How does an antibody grip a surface where greasy side chains sit among negative charges? This site on XoxI, a Streptomyces protein, mixes aromatic rings, prolines and aliphatic residues with aspartates and a glutamate. Covering nonpolar surface pays, but taking water away from a charge is costly unless something replaces it.

The target sequence: MATTTASLDLPQDPDRVWQLIGGFGSLPDWLPYIPESELSEGGRVRRLTNQDGSVIIERLQAFDHDARSYSYAIEQAPFPVTGYLSTLRVHAVPGSPHASRVEWSGTFTPAGVGDAEAEDLFHGIYTDGLAALEKTMGA

The starting antibody Fv, with heavy and light variable domains: VH: QVQLQESGAGLVKPSETLSLTCGVAGGSLHWDTFSWIRQPPGKGLEWIGEILGARIRKYNPSLKSRVTISVDTSKSQFSLKLSSVTAADTAVYYCARMGSQTPDDRWFDYWGQGTLVTVSS VL: DIQMTQSPSILSASVGDRVTITCRASQSISNYLAWYQQKPGKAPTLVIYDASTLQSGVPSRFSGTESGTEFTLTISSLQPDDFATYYCQQYYDTPWTFGQGTKLEIK

Computed backbone of the complex, before any changes:
């Protein structure tokens, strides 16, 4: 079992950030390298198609609007892990009502790679995604 | 549609380092696996190594002491360095993208056009 | 390393012929085998993956089969565009390895 977390501080309030990122189908709205996300099974499954037509399928595991978080698992992806569970969460910053901390974390079992390699892969995915979020919110 | 384009010097002196760059369009260095593959003139194909998600590298054991694959995501590029070259390293060098549905998809579905590198004494 | 041995090295055939190219793995590789076509001066192109699945856009005259460690690429009615060199590749275990190639020539 391996784990990694990335976070980003933003100068927008949590509800504004959550409005952009809190929809399970909303990745194309803030990740420009994911041009398409199609929901199925009543919104519990997202089918992500990248620019070359390759596909990742993810299943919603938990959604908590009041906590501004959701968790999801991989159904189909080219990544060398099993048991993948990821959480996206928007935190309020105490004393700073116009600021947020976004946290993106995952737990997984590496398959055919070492713990550090799998952690580095997903840490990079999360930090790259959060950098795109910062650009979208601040541009 | 993934487009791949190799670039770099076509002539390298023995004992020096071969250096190539692959530009990637239409694919994602964040998600996809990319490889370097070479083909000596009139010969078969040899896998050199791969990089997954800009982070996880695997190299052919026959070459791993001399090979480095690196990535510049800001330029949408990944690179090959092969040190201490000899005439045996003369080949057409291709970059390629691997299959992307499962971790077992290790075939090559998109290829660059290839670039000849000659190692001349 | 898993060795892939192709036969024949050179195959001469006429348009309309049914041709077969064989690839033998040095150990069991399940169905983790791909076939590529390469024309002179060009990069290889994927024809078949998972031993028998046609890549999108490949004509249905191409097919692949497996029996144990022996894999066969078949072209049911040879067309002028099919004269090329064909390579098999295993992806069961690293390093990923290719057969030495079969050159398909016009008779």
């Amino acid at each position: 079992m391996a784990t990694t977390t990335a976070s980003l501080d933003l100068p927008q309030d949590p509800d504004r950030v959550w409005q952009l990122i809190g929809g399970f189908g909303s990745l194309p709205d803030w990740l420009p390298y994911i041009p398409e996300s199609e929901l199925s099974e009543g919104g519990r499954v997202r089918r992500l198609t990248n620019q070359d037509g390759s596909v990742i399928i993810e299943r919603l595991q938990a959604f908590d609007h009041d906590a501004r978080s959701y968790s999801y698992a991989i159904e189909q992806a080219p990544f060398p892990v099993t048991g993948y569970l990821s959480t996206l969460r928007v935190h309020a910053v105490p004393g700073s009502p116009h600021a947020s901390r976004v946290e993106w974390s995952g737990t997984f079992t590496p398959a055919g790679v070492g713990d550090a390699e799998a952690e580095d892969l997903f840490h990079g995915i999360y930090t790259d995604g959060l950098a795109a979020l910062e650009k979208t919110m601040g541009a | 549609q993934v487009q791949l384009q190799e670039s770099g010097a076509g002539l390298v002196k023995p004992s020096e380092t071969l250096s190539l760059t692959c530009g990637v369009a239409g694919g994602s260095l964040h998600w996809d696996t990319f490889s370097w593959i070479r083909q000596p003139p009139g010969k078969g194909l040899e896998w050199i190594g791969e990089i997954l998600g800009a982070r996880i590298r695997k190299y052919n054991p026959s070459l791993k002491s001399r090979v480095t694959i690196s990535v510049d995501t800001s330029k949408s590029q990944f690179s090959l360095k092969l040190s201490s070259v000899t005439a045996a390293d003369t080949a057409v060098y291709y970059c390629a993208r691997m299959g992307s549905q499962t971790p077992d998809d290790r075939w090559f579905d998109y290829w660059g056009q290839g670039t000849l590198v000659t190692v001349s004494s | 390393d898993i060795q892939m041995t192709q036969s024949p090295s050179i195959l001469s055939a006429s348009v309309g012929d049914r041709v077969t190219i064989t690839c033998r793995a040095s150990q069991s590789i399940s169905n983790y085998l791909a076939w590529y076509q390469q024309k002179p001066g060009k990069a290889p192109t994927l024809v078949i993956y998972d031993a028998s699945t046609l890549q999108s856009g490949v004509p249905s005259r191409f097919s692949g089969t497996e029996s144990g460690t022996e894999f066969t690429l078949t072209i049911s009615s040879l067309q002028p565009d099919d004269f090329a060199t064909y390579y098999c590749q295993q992806y069961y275990d690293t390093p990923w390895t290719f057969g030495q190639g079969t050159k398909l020539e016009i008779k």

Every structure and binding effect here comes from computer predictions of the complex, and none is measured. Residues are numbered sequentially along each chain, without an antibody numbering scheme. Each variant is built on and compared with the running best, initially the starting design.

What do heavy p.Trp31Phe in CDR-H1 and p.Ile56Leu in CDR-H2 do together?

Result: Predicted affinity holds steady, and neither is kept. Heavy Trp31 lies against target Ile34, Asn50, Ile56 and Phe79; phenylalanine exchanges Asn50 for Tyr33 and Ile125. Heavy Leu56 trades target Val113 for Pro80. Both swaps preserve nonpolar contact, which may explain the tie.

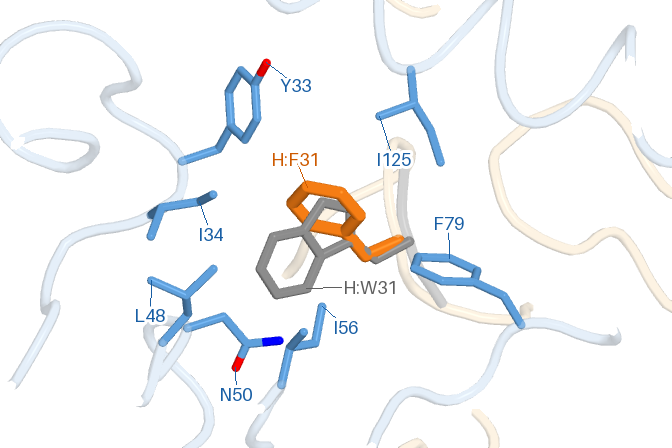
Heavy p.Trp31Phe near target Tyr33, Ile34 and Phe79, with the old side chain gray, the new one orange and target residues blue. Each close-up shows one of several predicted models, with close polar atoms joined by dashes; only those that persist from model to model count as bonds in the text.

How does heavy p.Asp32Tyr fare in CDR-H1?

Result: It scores below the running best. Heavy Asp32 sits near the like charge of target Asp52. Tyrosine removes that charge, but the complex cannot be placed reliably, perhaps because the ring is too bulky.

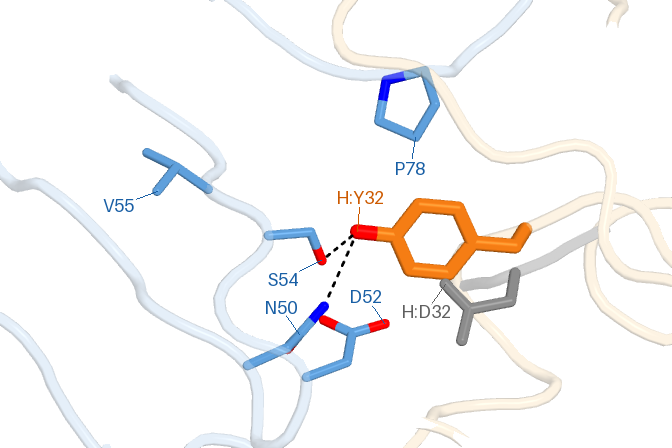
Heavy p.Asp32Tyr beside target Asp52 and Ser54.

What about heavy p.Ala54Leu in CDR-H2?

Result: Predicted affinity falls. The alanine has no consistent target contact, and with leucine the binding arrangement is uncertain, so contacts offer no explanation.

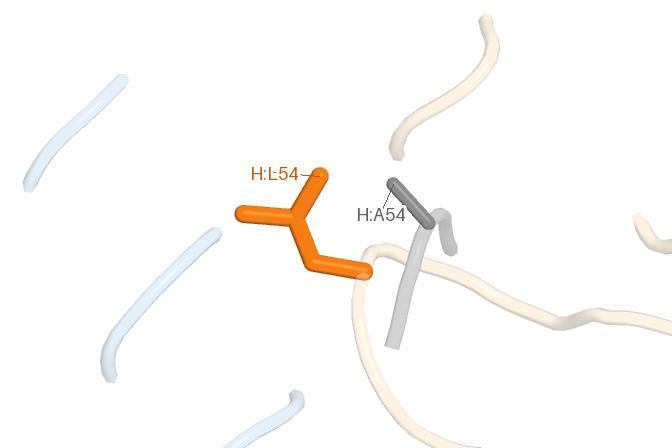
Heavy p.Ala54Leu overlaid on the earlier pose, with no target residue close enough to draw.

What happens with heavy p.Gln101Tyr and p.Thr102Asp in CDR-H3?

Result: The variant is less likely to bind, by the model. Both original residues graze target Ala77 and Pro78, while the variant has no dependable placement. Added bulk or added charge could be responsible.

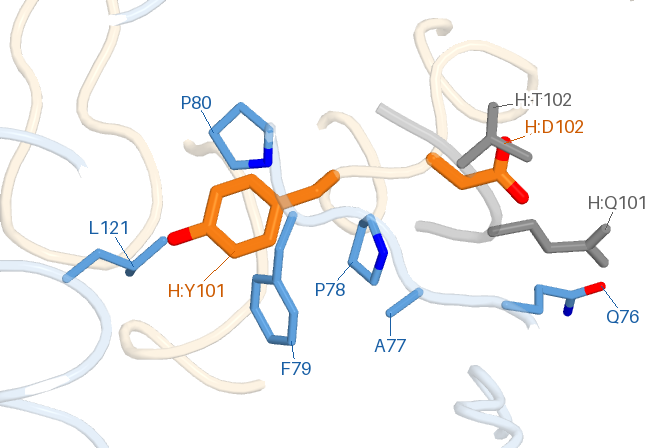
Heavy p.Gln101Tyr and p.Thr102Asp overlaid on the earlier pose, near target Gln76, Ala77 and Pro78.

How does heavy p.Ile56Leu do alongside p.Arg57Lys?

Result: Predicted affinity rises, and both mutations carry forward. Heavy Leu56 keeps target Val113 and Glu117 and swaps Leu121 for Pro80, while heavy Lys57 loses arginine's faint touch on Glu117. Nearby, heavy Leu52 gains target Phe79 and heavy Arg55 leaves target Asp120. CDR-H2 may fit the nonpolar loop better, though neither mutation can be credited alone.

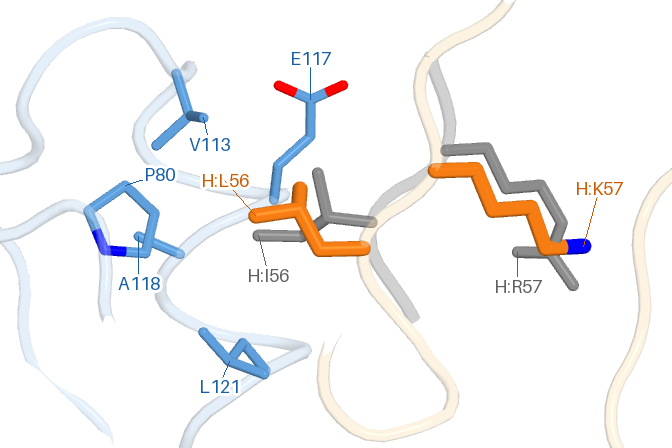
Heavy p.Ile56Leu and p.Arg57Lys with target Pro80, Val113 and Glu117.

What does heavy p.Arg106Lys do in CDR-H3?

Result: It is predicted to be helpful and joins the running best. Neither side chain holds a steady target contact, but heavy Leu56 now reaches target Leu121, suggesting an indirect effect.

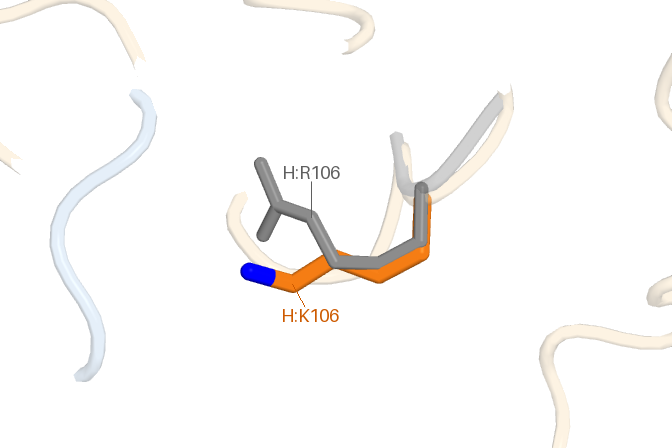
Heavy p.Arg106Lys, with no target residue close enough to draw.

And heavy p.Ser100Asn with p.Pro103Leu, in the same loop?

Result: Predicted affinity decreases. Heavy Asn100 hydrogen-bonds to target Asp52 and Ser54, where serine makes only glancing contacts. However, heavy Pro103 covers target Pro78, Phe79 and Pro80, and leucine retains only Pro80. Heavy Leu52 also loses Phe79, and heavy Asp32 its bond to Ser54. These losses plausibly outweigh the new bonds.

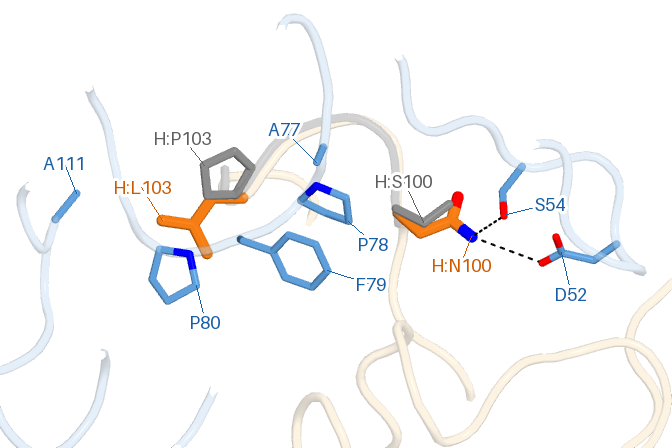
Heavy p.Ser100Asn and p.Pro103Leu with target Asp52, Ser54 and Pro78 through Pro80.

What follows from heavy p.Ser28Asp in CDR-H1 plus p.Leu56Ile?

Result: The pair is predicted to be harmful. Heavy position 56 keeps its partners, but heavy Leu52 loses target Phe79 and Leu121, and hydrogen bonds shift elsewhere. Heavy Asp28, peripheral like the serine, brings negative charge near target Asp52. Either mutation could be at fault.

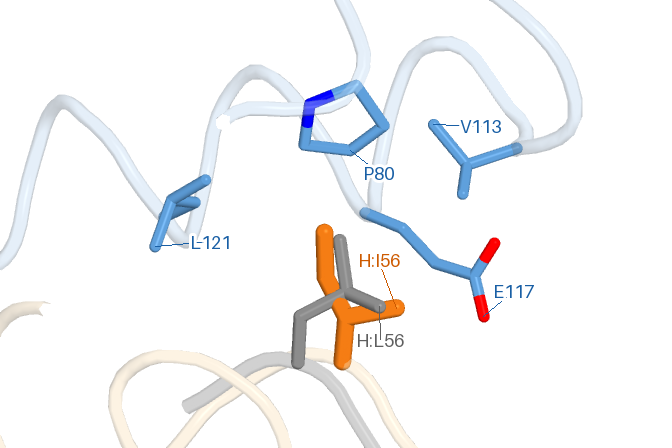
Heavy p.Leu56Ile among target Pro80, Val113, Glu117 and Leu121.

How do heavy p.Arg55Leu and p.Pro103Ala perform?

Result: Predicted affinity falls sharply, with no trustworthy pose. Heavy Arg55 forms a salt bridge with target Asp128 and rests on Leu121 and Gly124. Leucine cannot pair that charge, and alanine offers less than proline to target Pro78 through Pro80. Their effects cannot be separated.

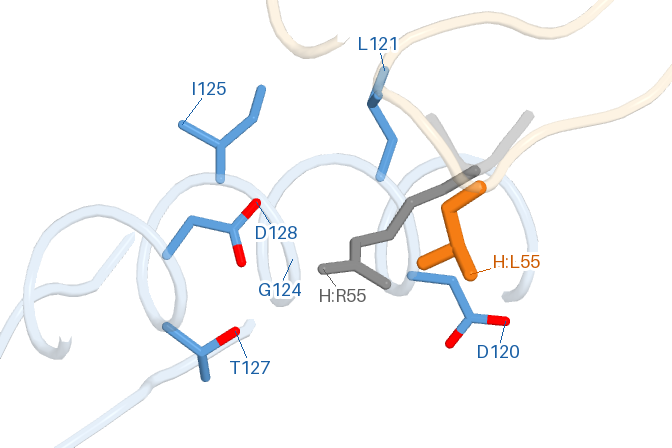
Heavy p.Arg55Leu overlaid on the earlier pose, near target Leu121, Gly124 and Asp128.

What does heavy p.Trp31Phe do alone?

Result: It is predicted to be harmless, but is not kept. Phenylalanine retains target Ile34, Ile56 and Phe79, dropping Leu48 and Asn50 while adding Tyr33. A single nonpolar ring appears sufficient.

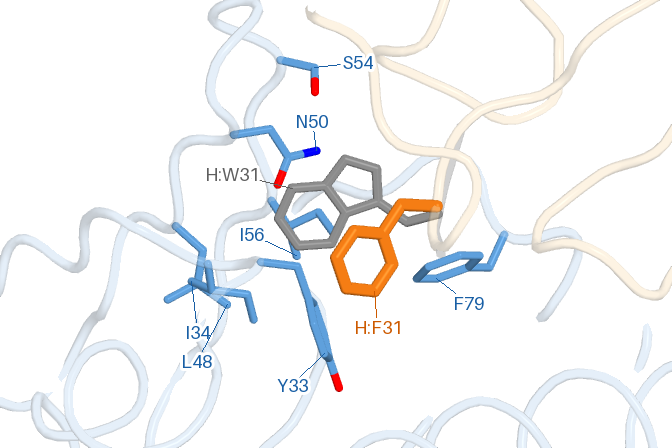
Heavy p.Trp31Phe among target Tyr33, Ile34, Ile56 and Phe79.

And heavy p.Gln101Tyr alone?

Result: The variant scores below the running best. Like glutamine, tyrosine only skims target Gln76 and Ala77, and heavy Asp32 loses its hydrogen bond to target Ser54. The ring seems to add bulk without useful contact.

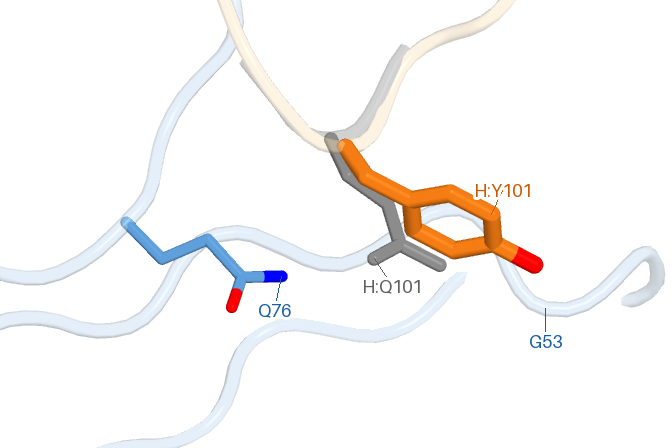
Heavy p.Gln101Tyr near target Gly53 and Gln76.

How does heavy p.Gln101Met compare?

Result: Predicted affinity is about unchanged, so glutamine stays. Methionine turns a glancing contact with target Gln76 into a firmer one, without evident benefit.

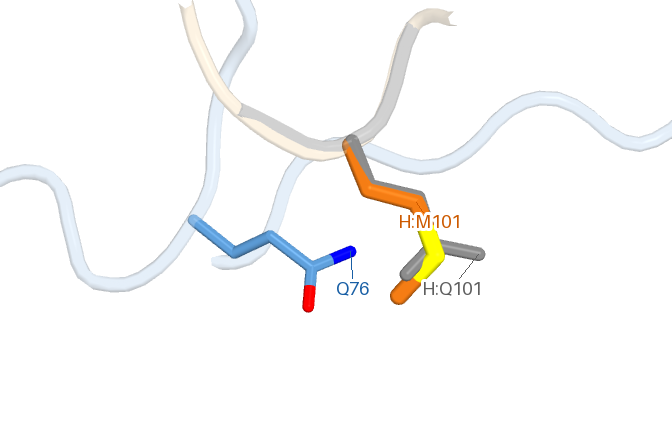
Heavy p.Gln101Met beside target Gln76.

What is the effect of heavy p.Trp31His?

Result: The variant is far less likely to bind, by the model. No reliable complex emerges. Histidine is smaller and more polar than tryptophan, probably a poor match for target Ile34, Leu48, Ile56 and Phe79. Since phenylalanine is tolerated, hydrophobicity seems to matter more than simply having a ring.

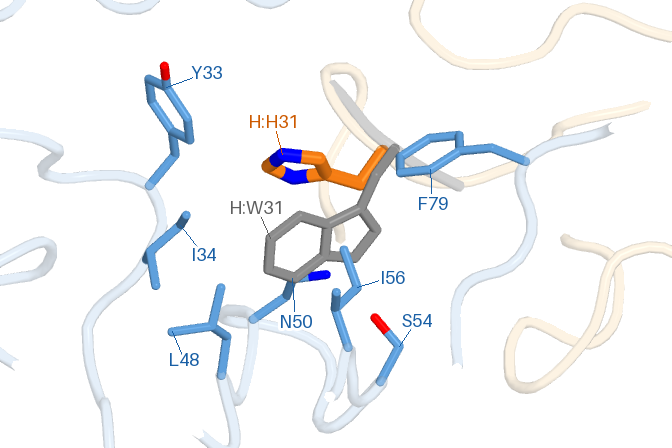
Heavy p.Trp31His among target Ile34, Leu48, Ile56 and Phe79.

What if heavy p.Trp31Phe comes with p.Asp32Ala?

Result: Predicted affinity increases, and both are kept. Heavy Phe31 meets target Tyr33, Ile34, Asn50 and Ile56. Heavy Ala32 gives up a hydrogen bond to target Ser54 but removes the like charge beside Asp52, which also loses its backbone bond to heavy Gly26. Because phenylalanine alone is neutral in this background, relief of repulsion is a likely explanation, possibly aided by the smaller ring.

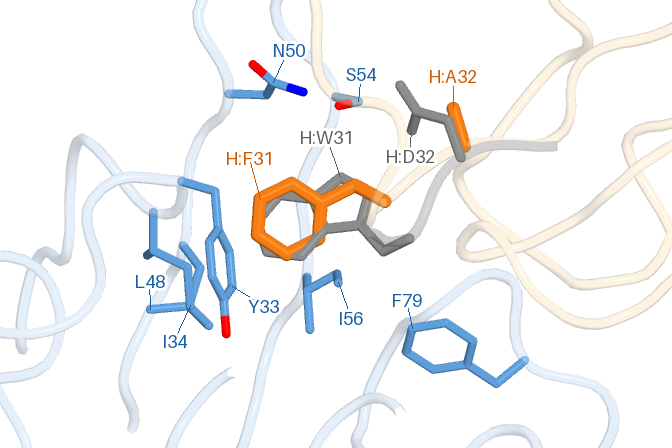
Heavy p.Trp31Phe and p.Asp32Ala with target Tyr33, Ile34, Asn50 and Ser54.

How does heavy p.Ser100Asn fare by itself?

Result: It scores about level and is not kept. Asparagine replaces serine's faint contacts with a hydrogen bond to target Ser54 and packing against Ser54 and Pro78. This hints that replacing heavy Pro103 drives the earlier pair's decline, although the background differs.

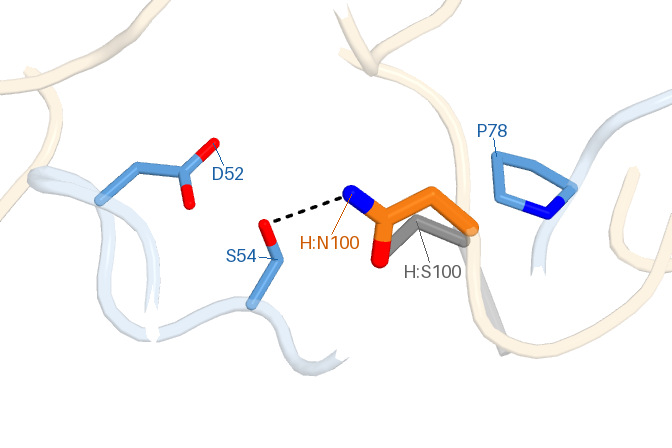
Heavy p.Ser100Asn near target Asp52, Ser54 and Pro78.

What about heavy p.Gln101Thr with p.Thr102Met?

Result: Predicted affinity hardly moves, and the running best stands. Heavy Thr101 rests on target Gln76, as glutamine now does, and adds a backbone hydrogen bond to Ala77. Heavy Met102 stays marginal, and heavy Gly26 regains its bond to target Asp52. The extra bonds bring no clear advantage.

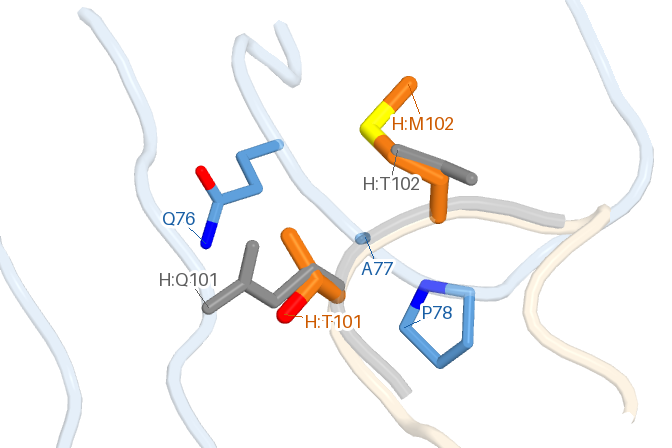
Heavy p.Gln101Thr and p.Thr102Met beside target Gln76, Ala77 and Pro78.

What does heavy p.Ala54Leu do in this background?

Result: It scores above the running best and is kept. Unlike alanine, leucine brushes target Asp128, while heavy Arg55 loses target Leu121. These contacts do not explain the gain. The same mutation is predicted to harm the starting design, so its effect appears to depend on the other mutations present.

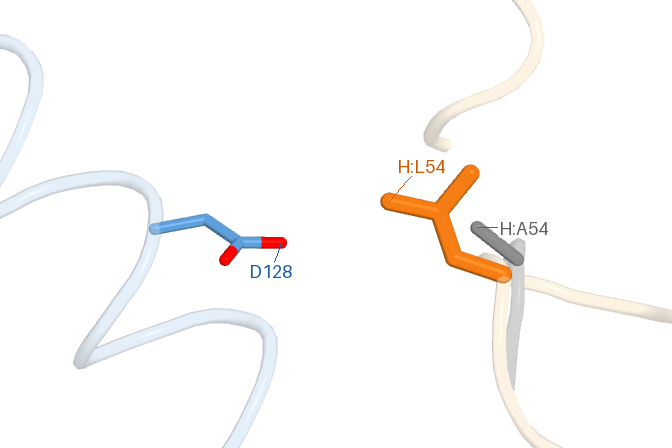
Heavy p.Ala54Leu near target Asp128.

That variant is the overall best, scoring far above the start with a confidently predicted interface. It carries heavy p.Trp31Phe, p.Asp32Ala, p.Ala54Leu, p.Ile56Leu, p.Arg57Lys and p.Arg106Lys, with the light chain unchanged.

Its sequence: VH: QVQLQESGAGLVKPSETLSLTCGVAGGSLHFATFSWIRQPPGKGLEWIGEILGLRLKKYNPSLKSRVTISVDTSKSQFSLKLSSVTAADTAVYYCARMGSQTPDDKWFDYWGQGTLVTVSS VL: DIQMTQSPSILSASVGDRVTITCRASQSISNYLAWYQQKPGKAPTLVIYDASTLQSGVPSRFSGTESGTEFTLTISSLQPDDFATYYCQQYYDTPWTFGQGTKLEIK

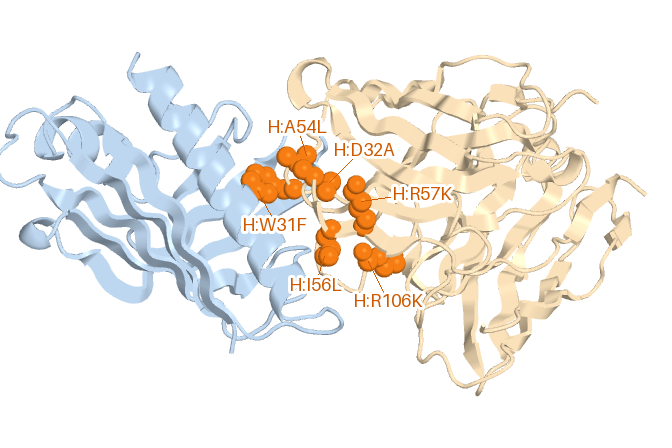
The whole final complex, with the target pale blue, the binder pale orange and side chains that differ from the start as orange spheres.

For this target, the predictions favor nonpolar packing flanked by positive charge, supplied by the heavy chain. Heavy position 31 suits phenylalanine or tryptophan against target Ile34, Ile56 and Phe79. Heavy Leu52, Leu56 and Pro103 cover the target loop from Pro78 to Pro80. Heavy Arg55 and Arg97 pair with target Asp128 and Asp52, respectively, with heavy Val2 and the Gly26 backbone also holding Asp52.

They also favor a small, neutral residue at heavy 32 alongside Phe31, lysine at heavy 106 and, depending on context, leucine at heavy 54. They disfavor histidine at heavy 31, tyrosine at heavy 32 or 101 and, on the evidence of paired mutations only, acidic residues near target Asp52 or the loss of heavy Arg55 or Pro103. Extra hydrogen bonds from heavy 100 and 101 bring little predicted benefit.